Side-chain swaps in a minibinder against a cyanobacterial peroxiredoxin

A tryptophan on a helix near the start of the target chain is the most distinctive residue of this site, offering a binder both a broad aromatic face and a backbone hydrogen bond. The target is a thioredoxin-dependent peroxiredoxin from Cyanobacteriota, and the design is a 63-residue minibinder of three helices. All structures and binding outcomes here are computed rather than measured.

Target sequence: MLTAPPSTTGAGWRYWVPLPPRLELPVGQIPPDFALGDVTYQRTMRLANWRGKQPVVLVFCRIAAAIAYSPQRHTHLVAIDEAYDQFRNAGAEVLAISPQPQRQTQAVVDDLGLSLPLLSDPTGGVFRAYYTGQALGAPLPAQFLLDAQGRLRYCHLFSLLHPVAPPATLLAALEQL

Starting binder sequence: GYEELYKKAIKNGKKVYKREYKEEGLDEYSDDELEIMVKNIIPLLDDKQFKEFLKFVTEEAKQ

Here is the predicted structure of the unmutated complex.
């Protein structure tokens, strides 16, 4: 369901038109830590566990109910999952993050046969801490690359012209570390 | 059918997005870019939201 419109005047059309984010995480700094349930492997995943060990690719997903008008809804997540071994062979862990509760997130893993860790952020708190943006009643997708020391090295925020960074872009950024 | 509604959403959405981005002082987008932009909003919508979006852009395009 749609969220309530913003309380400010003139915000009706802005609900449907994503605007540039007002804040962005600084490249070169360590972004916020988090601990979330990983429904693929039934464990708690803490981002800081990778600090000092290996790079991490964070894939914030906009997971919503399947619809007849948008059959390609999960295309990006599937493409990332198909490339999961490539990320691992290049030395990175990949953590995908869903804004849905654990049950709905589990259904995505089961339906798509995912191998990558898919974490559940049902409050949206991690989405907000990473400033991924919000439109249409839900958080927007975003992709981040952290180096082995946990510093942000690459960020792709949603835009209507460039909604997501494809696996090849993320792999290229990883190679540049 | 769905294809007719999709085409209408694209046509009207392009007009509305062009106007609203200009009024916000943001980039001016080409017709091809506007088409891509509207096509990329639709996958974010469930069925109810798509119908609401279509209604919204149809009414706004009359301005």
């Amino acid at each position: 369901m749609l969220t309530a419109p913003p309380s400010t005047t003139g915000a009706g059309w802005r609900y449907w038109v994503p605007l540039p984010p007002r804040l962005e995480l600084p490249v070169g700094q360590i972004p916020p830590d988090f601990a979330l349930g990983d429904v693929t492997y039934q464990r708690t995943m803490r981002l800081a566990n990778w600090r000092g060990k290996q790079p991490v690719v964070l894939v914030f997903c906009r997971i919503a109910a399947a619809i007849a008008y948008s059959p390609q809804r999960h295309t990006h997540l599937v493409a990332i999952d198909e490339a999961y071994d490539q990320f691992r062979n290049a030395g990175a862990e990949v953590l995908a993050i869903s804004p849905q509760p654990q049950r709905q997130t589990q259904a995505v893993v089961d339906d798509l046969g995912l191998s990558l860790p898919l974490l559940s952020d049902p409050t949206g708190g991690v989405f907000r801490a990473y400033y991924t943006g919000q439109a249409l009643g839900a958080p927007l997708p975003a992709q981040f690359l952290l180096d082995a020391q946990g510093r942000l090295r690459y960020c792709h925020l949603f835009s209507l012209l460039h909604p997501v960074a494809p696996p090849a872009t993320l792999l290229a950024a990883l190679e540049q570390l | 059918g769905y294809e007719e509604l999709y085409k209408k959403a694209i046509k009207n959405g392009k007009k509305v997005y062009k106007r609203e981005y200009k009024e916000e002082g943001l980039d001016e987008y080409s017709d091809d870019e506007l088409e891509i932009m509207v096509k990329n909003i639709i996958p974010l919508l469930d069925d109810k939201q798509f119908k609401e979006f279509l209604k919204f852009v149809t009414e706004e395009a009359k301005q």

That tryptophan is target W16. At the start, binder helices 1 and 3 meet it and nearby W13, while helix 2 lies along the target loop carrying F158, L160, L161 and P163. Each candidate is made from, and compared with, the best design so far, called the parent sequence. Swaps always refer to the binder.

With N40F in place, the binder is predicted to fall far short of the parent sequence. In helix 2, N40 hydrogen-bonds to the backbone of target L160 and rests against P163. Phenylalanine is bulkier and cannot make that bond, which may explain the result, although the candidate has no reliable pose to inspect.

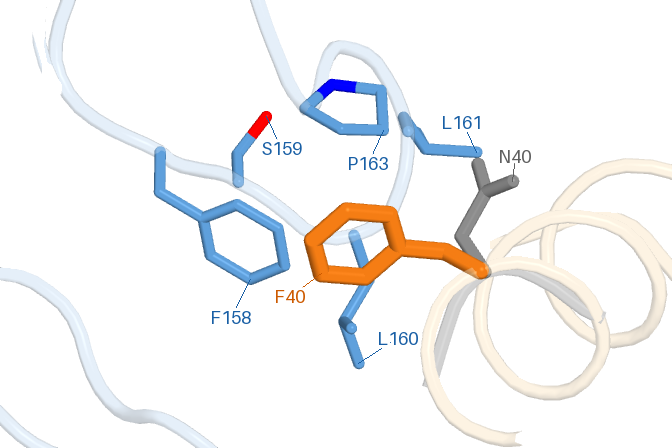
N40F laid onto the parent pose near target F158, L160, L161 and P163, with the old side chain gray, the new one orange and target residues blue. Here and below, any dashes link polar atoms that lie close in one sampled model; the discussion ignores those that don't recur across predictions.

In the modelled complex, the F56V candidate binds about as favorably as the parent sequence and is not kept. Valine at this helix 3 position preserves the contacts with target W13 and W16 and adds T8. A smaller hydrophobic side chain thus appears sufficient beside the tryptophans.

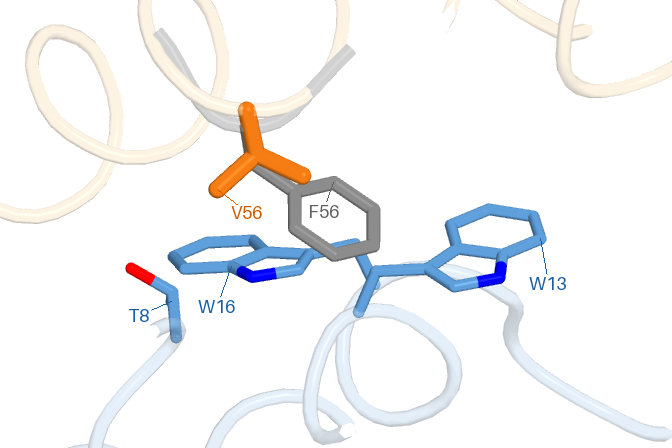
F56V beside target T8, W13 and W16.

For E20K, the predicted effect on binding is favorable. Glutamate at this helix 1 position touches target W13, whereas lysine also reaches V17, and binder Q49 gains a hydrogen bond to target Y15. Lysine's longer hydrocarbon stem may suit this nonpolar patch, though some contacts elsewhere are lost. E20K is carried forward.

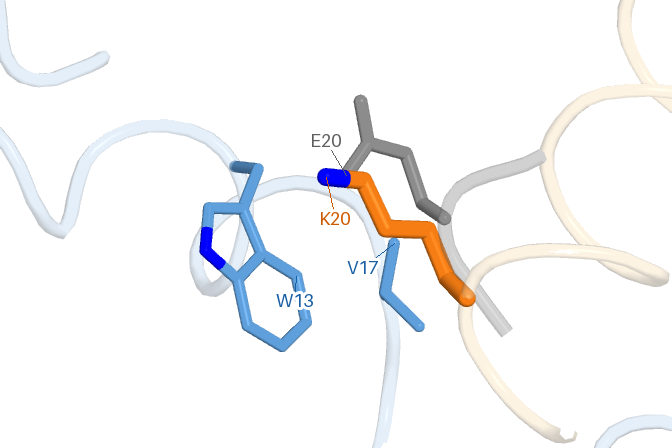
E20K beside target W13 and V17.

The E52W swap leaves predicted affinity about level. Tryptophan in helix 3 retains the glutamate's contacts with target P5 and W16 and adds A4. Covering more of the target's N-terminal stretch brings no evident benefit, and the parent sequence stands.

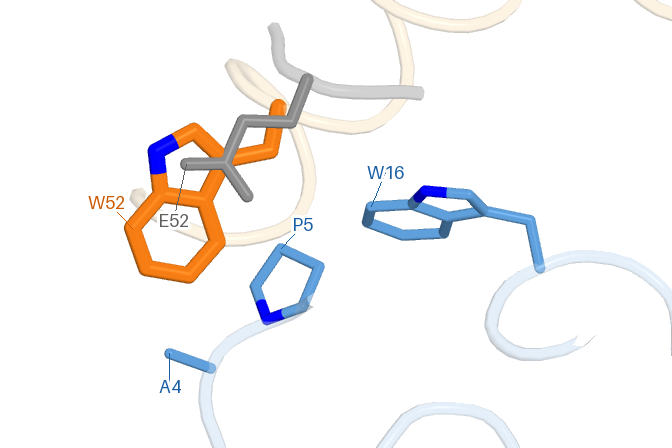
E52W beside target A4, P5 and W16.

Carrying K20Q, the binder is predicted to underperform the parent sequence. Glutamine still lies against target W13 but no longer reaches V17, much like the original glutamate. In this pose, lysine's length or charge seems useful, and it stays.

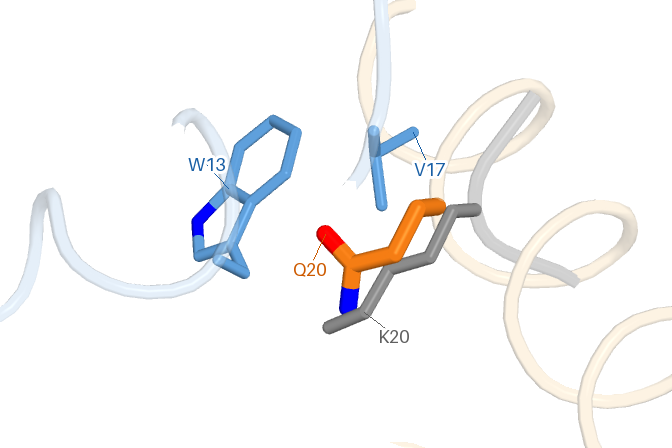
K20Q with target W13 and V17.

In the computed complex, the F53M candidate binds less favorably than the parent sequence. Both side chains contact target W16 from helix 3, so no lost partner explains the drop. A flat, rigid ring may fit the indole better than flexible methionine does.

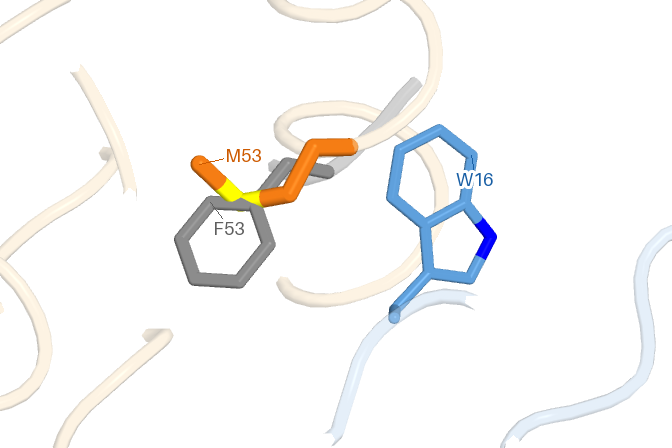
F53M against target W16.

For I41L/P43E/L45F/F56M, the prediction is unfavorable. In helix 2, L41 trades target L136 for P18, and E43 gains a backbone hydrogen bond to target R73. In the following loop, F45 adds backbone bonds to target Y69 and R73. However, M56 gives up target W13 and V17, and binder K20 and Y21 also lose V17. These losses may outweigh the new bonds, but no single swap can be blamed.

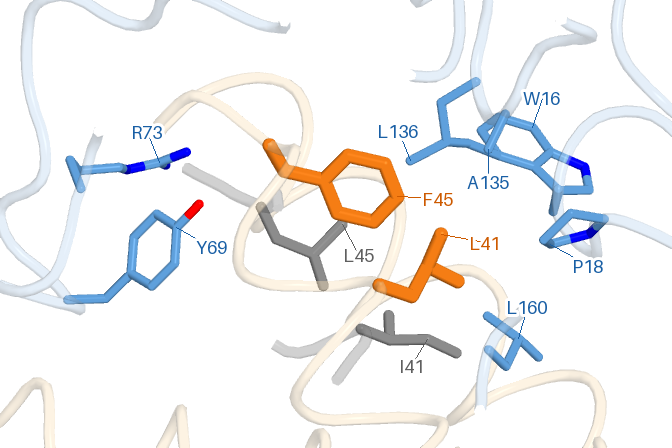
L45F and I41L among target W16, P18, Y69, R73, L136 and L160.

Predicted affinity for Y17E/N40V/Q49V/F56I is sharply down, and the binder cannot be placed with confidence. In the parent sequence, Y17, N40 and Q49 hydrogen-bond to the target backbone at W16, L160 and L136, respectively, while F56 covers the target tryptophans. The swaps plausibly loosen an anchor on every binder helix at once.

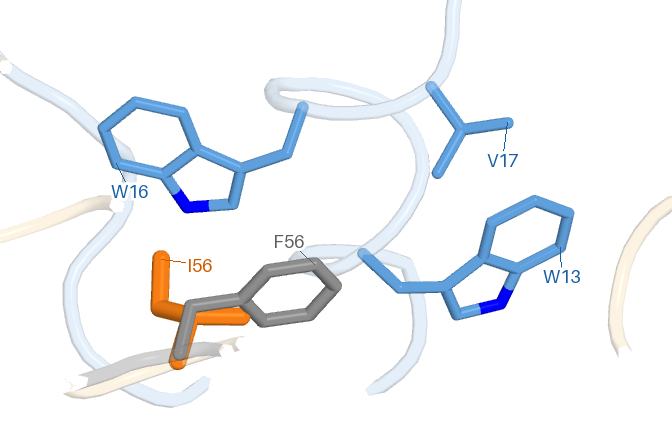
F56I laid onto the parent pose beside target W13, W16 and V17.

With E33I/N40Y/L44S/L45A in place, the binder is expected to do far worse than the parent sequence. The pose shifts, and although Y40 and S44 form hydrogen bonds with target R62, the bond from position 40 to target L160 disappears. Binder positions 33, 37 and 41 lose their hold on target L160 or L161, S44 lacks leucine's contact with target F158, and A45 only grazes target L136. New polar contacts apparently cannot replace this hydrophobic packing.

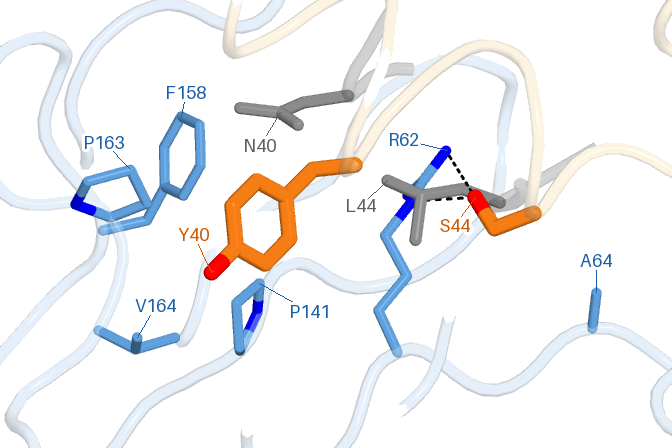
N40Y and L44S near target R62, F158, P163 and V164, with the old binder laid onto the new pose.

Modelled with the target, the L26G candidate binds about as well as the parent sequence and is not adopted. Glycine removes this loop residue's contact with target P20. The binder shifts so that Y17, Y21 and E24 gain contacts with target W13 while K20 and Y21 leave target V17, changes that may offset each other.

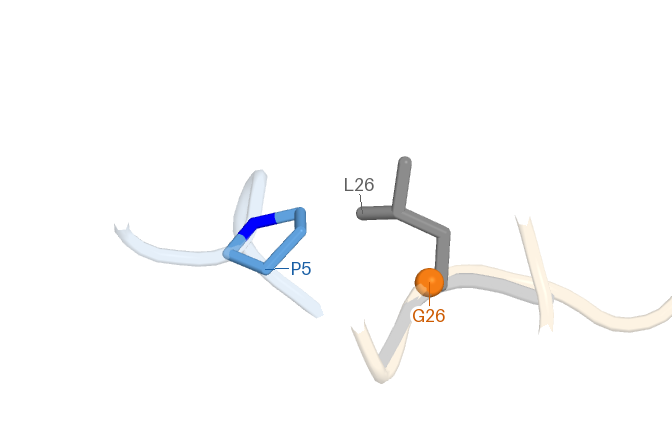
L26G with target P5, the old binder laid onto the new pose.

For I41L alone, the computed effect is favorable. Leucine keeps the contacts with target L136 and L160 and adds P18, while binder Q49 gains target W16. Moving the branch point farther from the backbone may improve the fit in this nonpolar patch, and leucine generally suits helices. Reaching P18 is unlikely to be the whole reason, since isoleucine does so in the starting design. I41L joins E20K in the parent sequence.

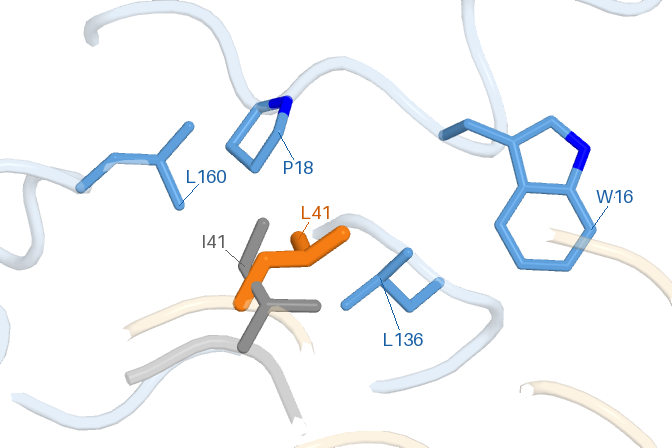
I41L among target W16, P18, L136 and L160.

The K20E/Y21F/D27E/L41I candidate shows lower predicted affinity. In a shifted pose, E20 hydrogen-bonds to target W13 but leaves V17, F21 lacks tyrosine's bond to the target P18 backbone, and I41 exchanges target L160 for W16. Binder position 27 has no lasting contact either way. Undoing I41L is a plausible contributor, though this candidate does not isolate it.

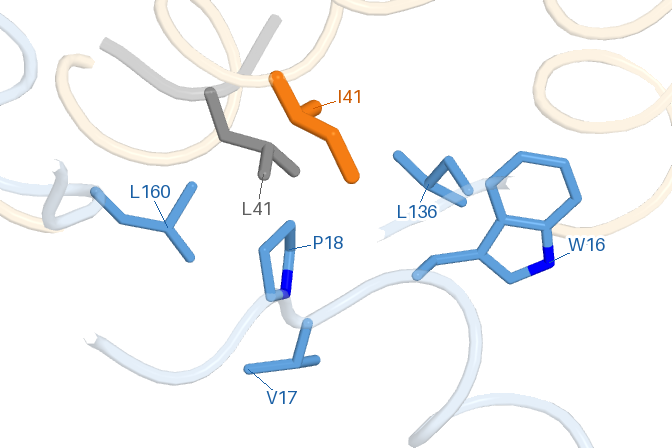
L41I among target W16, V17, P18, L136 and L160.

With K20L/L41E/L44N/F56H, the binder is predicted to trail the parent sequence by a wide margin, and no dependable pose emerges. In the parent sequence, L41 and L44 together cover target P18, L136, F158 and L160. Burying charged or polar groups on that surface is probably costly, although the swaps at 20 and 56 may contribute.

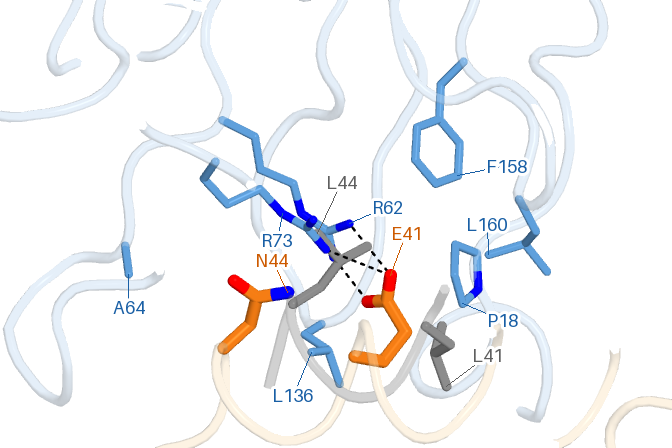
L41E and L44N with target P18, R62, L136, F158 and L160.

In the modelled complex, Y21F binds about as favorably as the parent sequence and is set aside. Tyrosine in helix 1 contacts target V17, P18, L19 and L160 and hydrogen-bonds to the P18 backbone. Phenylalanine, lacking the hydroxyl, settles against target W13 and V17 as the pose moves. The new packing seems to compensate for the lost bond.

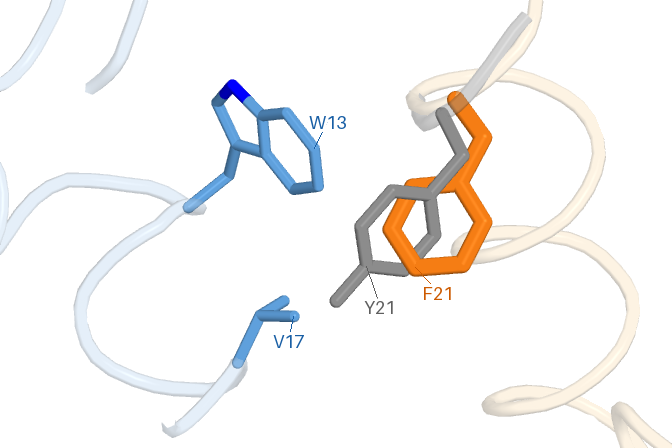
Y21F beside target W13 and V17, with the old binder laid onto the new pose.

For L26V/E33P/L45Q/F53Y, the prediction is strongly unfavorable, leaving the binder's placement uncertain. The replaced residues contact target P20, L161, L136 and W16, respectively. Proline may distort helix 2, and glutamine makes a hydrophobic contact polar, but their effects cannot be separated from those of the other swaps.

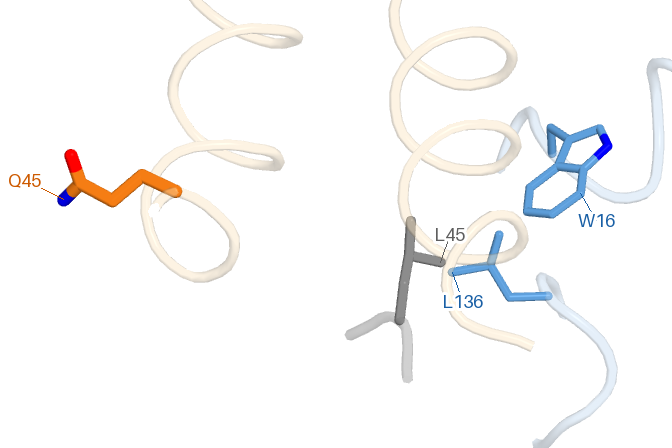
L45Q laid onto the parent pose near target W16 and L136.

The K20E swap leaves predicted affinity essentially flat, so lysine stays. Glutamate loses target V17 but hydrogen-bonds to W13, and a shift in pose brings binder Y17 and Y21 onto that tryptophan. Lysine's earlier advantage therefore seems to depend on context: with binder L41 present, glutamate supports a comparable arrangement.

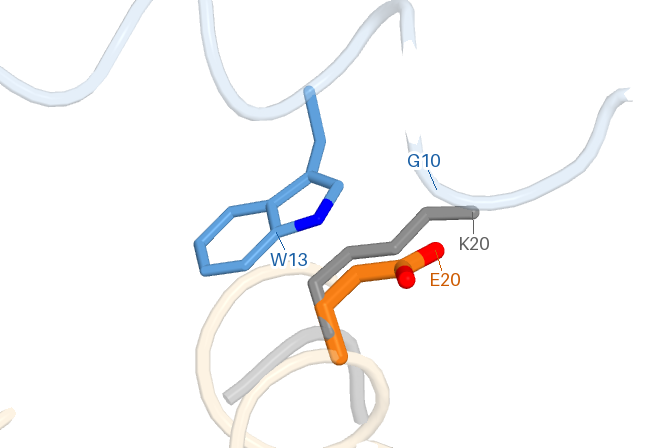
K20E near target G10 and W13, with the old binder laid onto the new pose.

With Y17R/M37V/L45R/Q63E in place, the binder is expected to perform far below the parent sequence, and its pose is unresolved. Binder Y17 normally bonds to the target W16 backbone, M37 covers target L160 and L161, and L45 meets target L136, while Q63 has no steady partner. Placing arginines on nonpolar surfaces, one near target R73, and shortening residue 37 could each do harm.

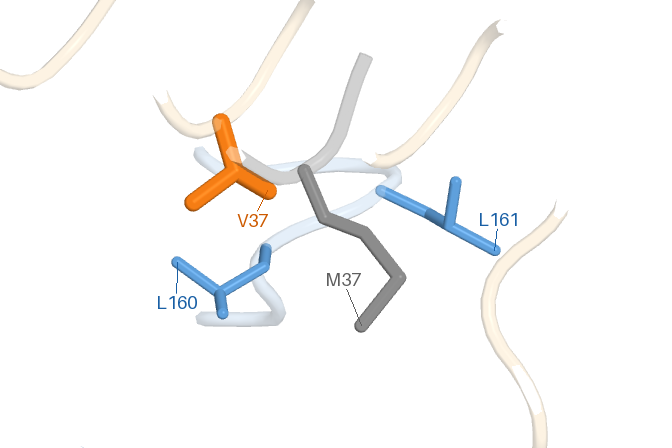
M37V laid onto the parent pose beside target L160 and L161.

In the computed complex, L5E/I10V/Y21F/E28D binds more favorably than the parent sequence and replaces it. F21 again moves onto target W13 and V17, and in the shifted pose binder Y2 gains target Y69, S70 and P71. In helix 1, E5 only brushes target Y69, and neither V10 nor loop residue D28 makes a lasting contact. Because Y21F alone is neutral, the gain appears to need at least one of the other swaps, whose direct contacts do not explain it.

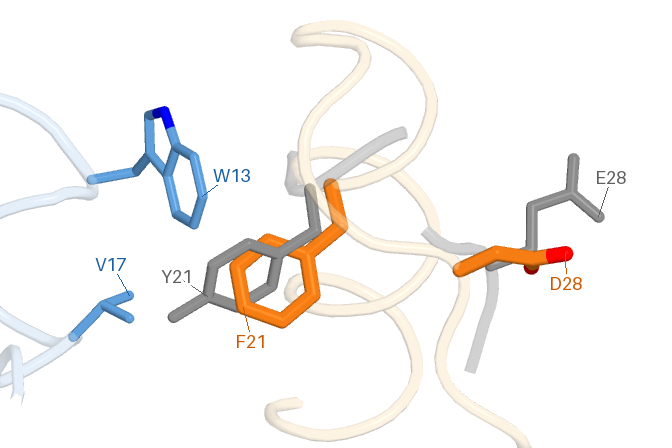
Y21F and E28D with target W13 and V17, the old binder laid onto the new pose.

The best design overall carries L5E/I10V/E20K/Y21F/E28D/I41L. It is predicted to bind far better than the starting design, and its interface is modelled with confidence.

Final binder sequence: GYEEEYKKAVKNGKKVYKRKFKEEGLDDYSDDELEIMVKNLIPLLDDKQFKEFLKFVTEEAKQ

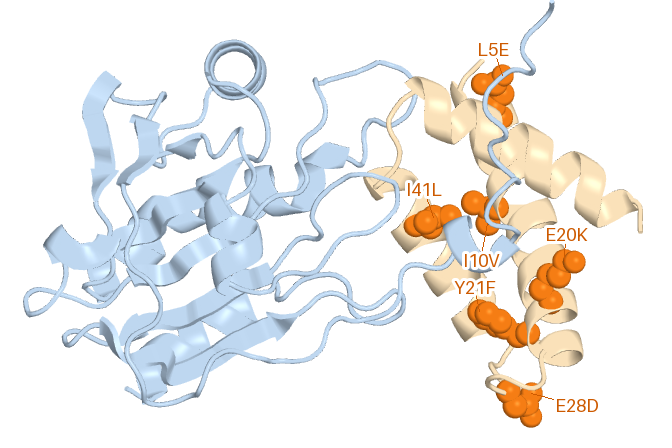
The whole final complex, with the target pale blue, the binder pale orange and side chains that differ from the start as orange spheres.

The predictions favor a binder that covers the target's tryptophan helix and neighboring loops with nonpolar side chains, secured by hydrogen bonds to the target backbone. Binder Y17, N40 and Q49 supply those bonds, to target W16, L160 and L136. The case for a small polar residue at 40 is the most direct, since 17 and 49 change only in combinations. Leucine is preferred to isoleucine at binder position 41, near target P18, and phenylalanine to methionine at 53, against target W16. Combined swaps suggest keeping binder M37, L44 and L45 hydrophobic and full-sized over target L136, F158, L160 and L161.

Around target W13 the predictions allow more freedom. Binder position 56 accepts phenylalanine or valine, and 21 accepts tyrosine or phenylalanine. At 20, lysine does better than glutamine and at least as well as glutamate. Extra bulk at binder position 52 brings no predicted gain. The changes to avoid are a large ring at binder position 40 and, on the less certain evidence of combined swaps, charge at 17, proline within helix 2, and polar or charged side chains at 41, 44 and 45.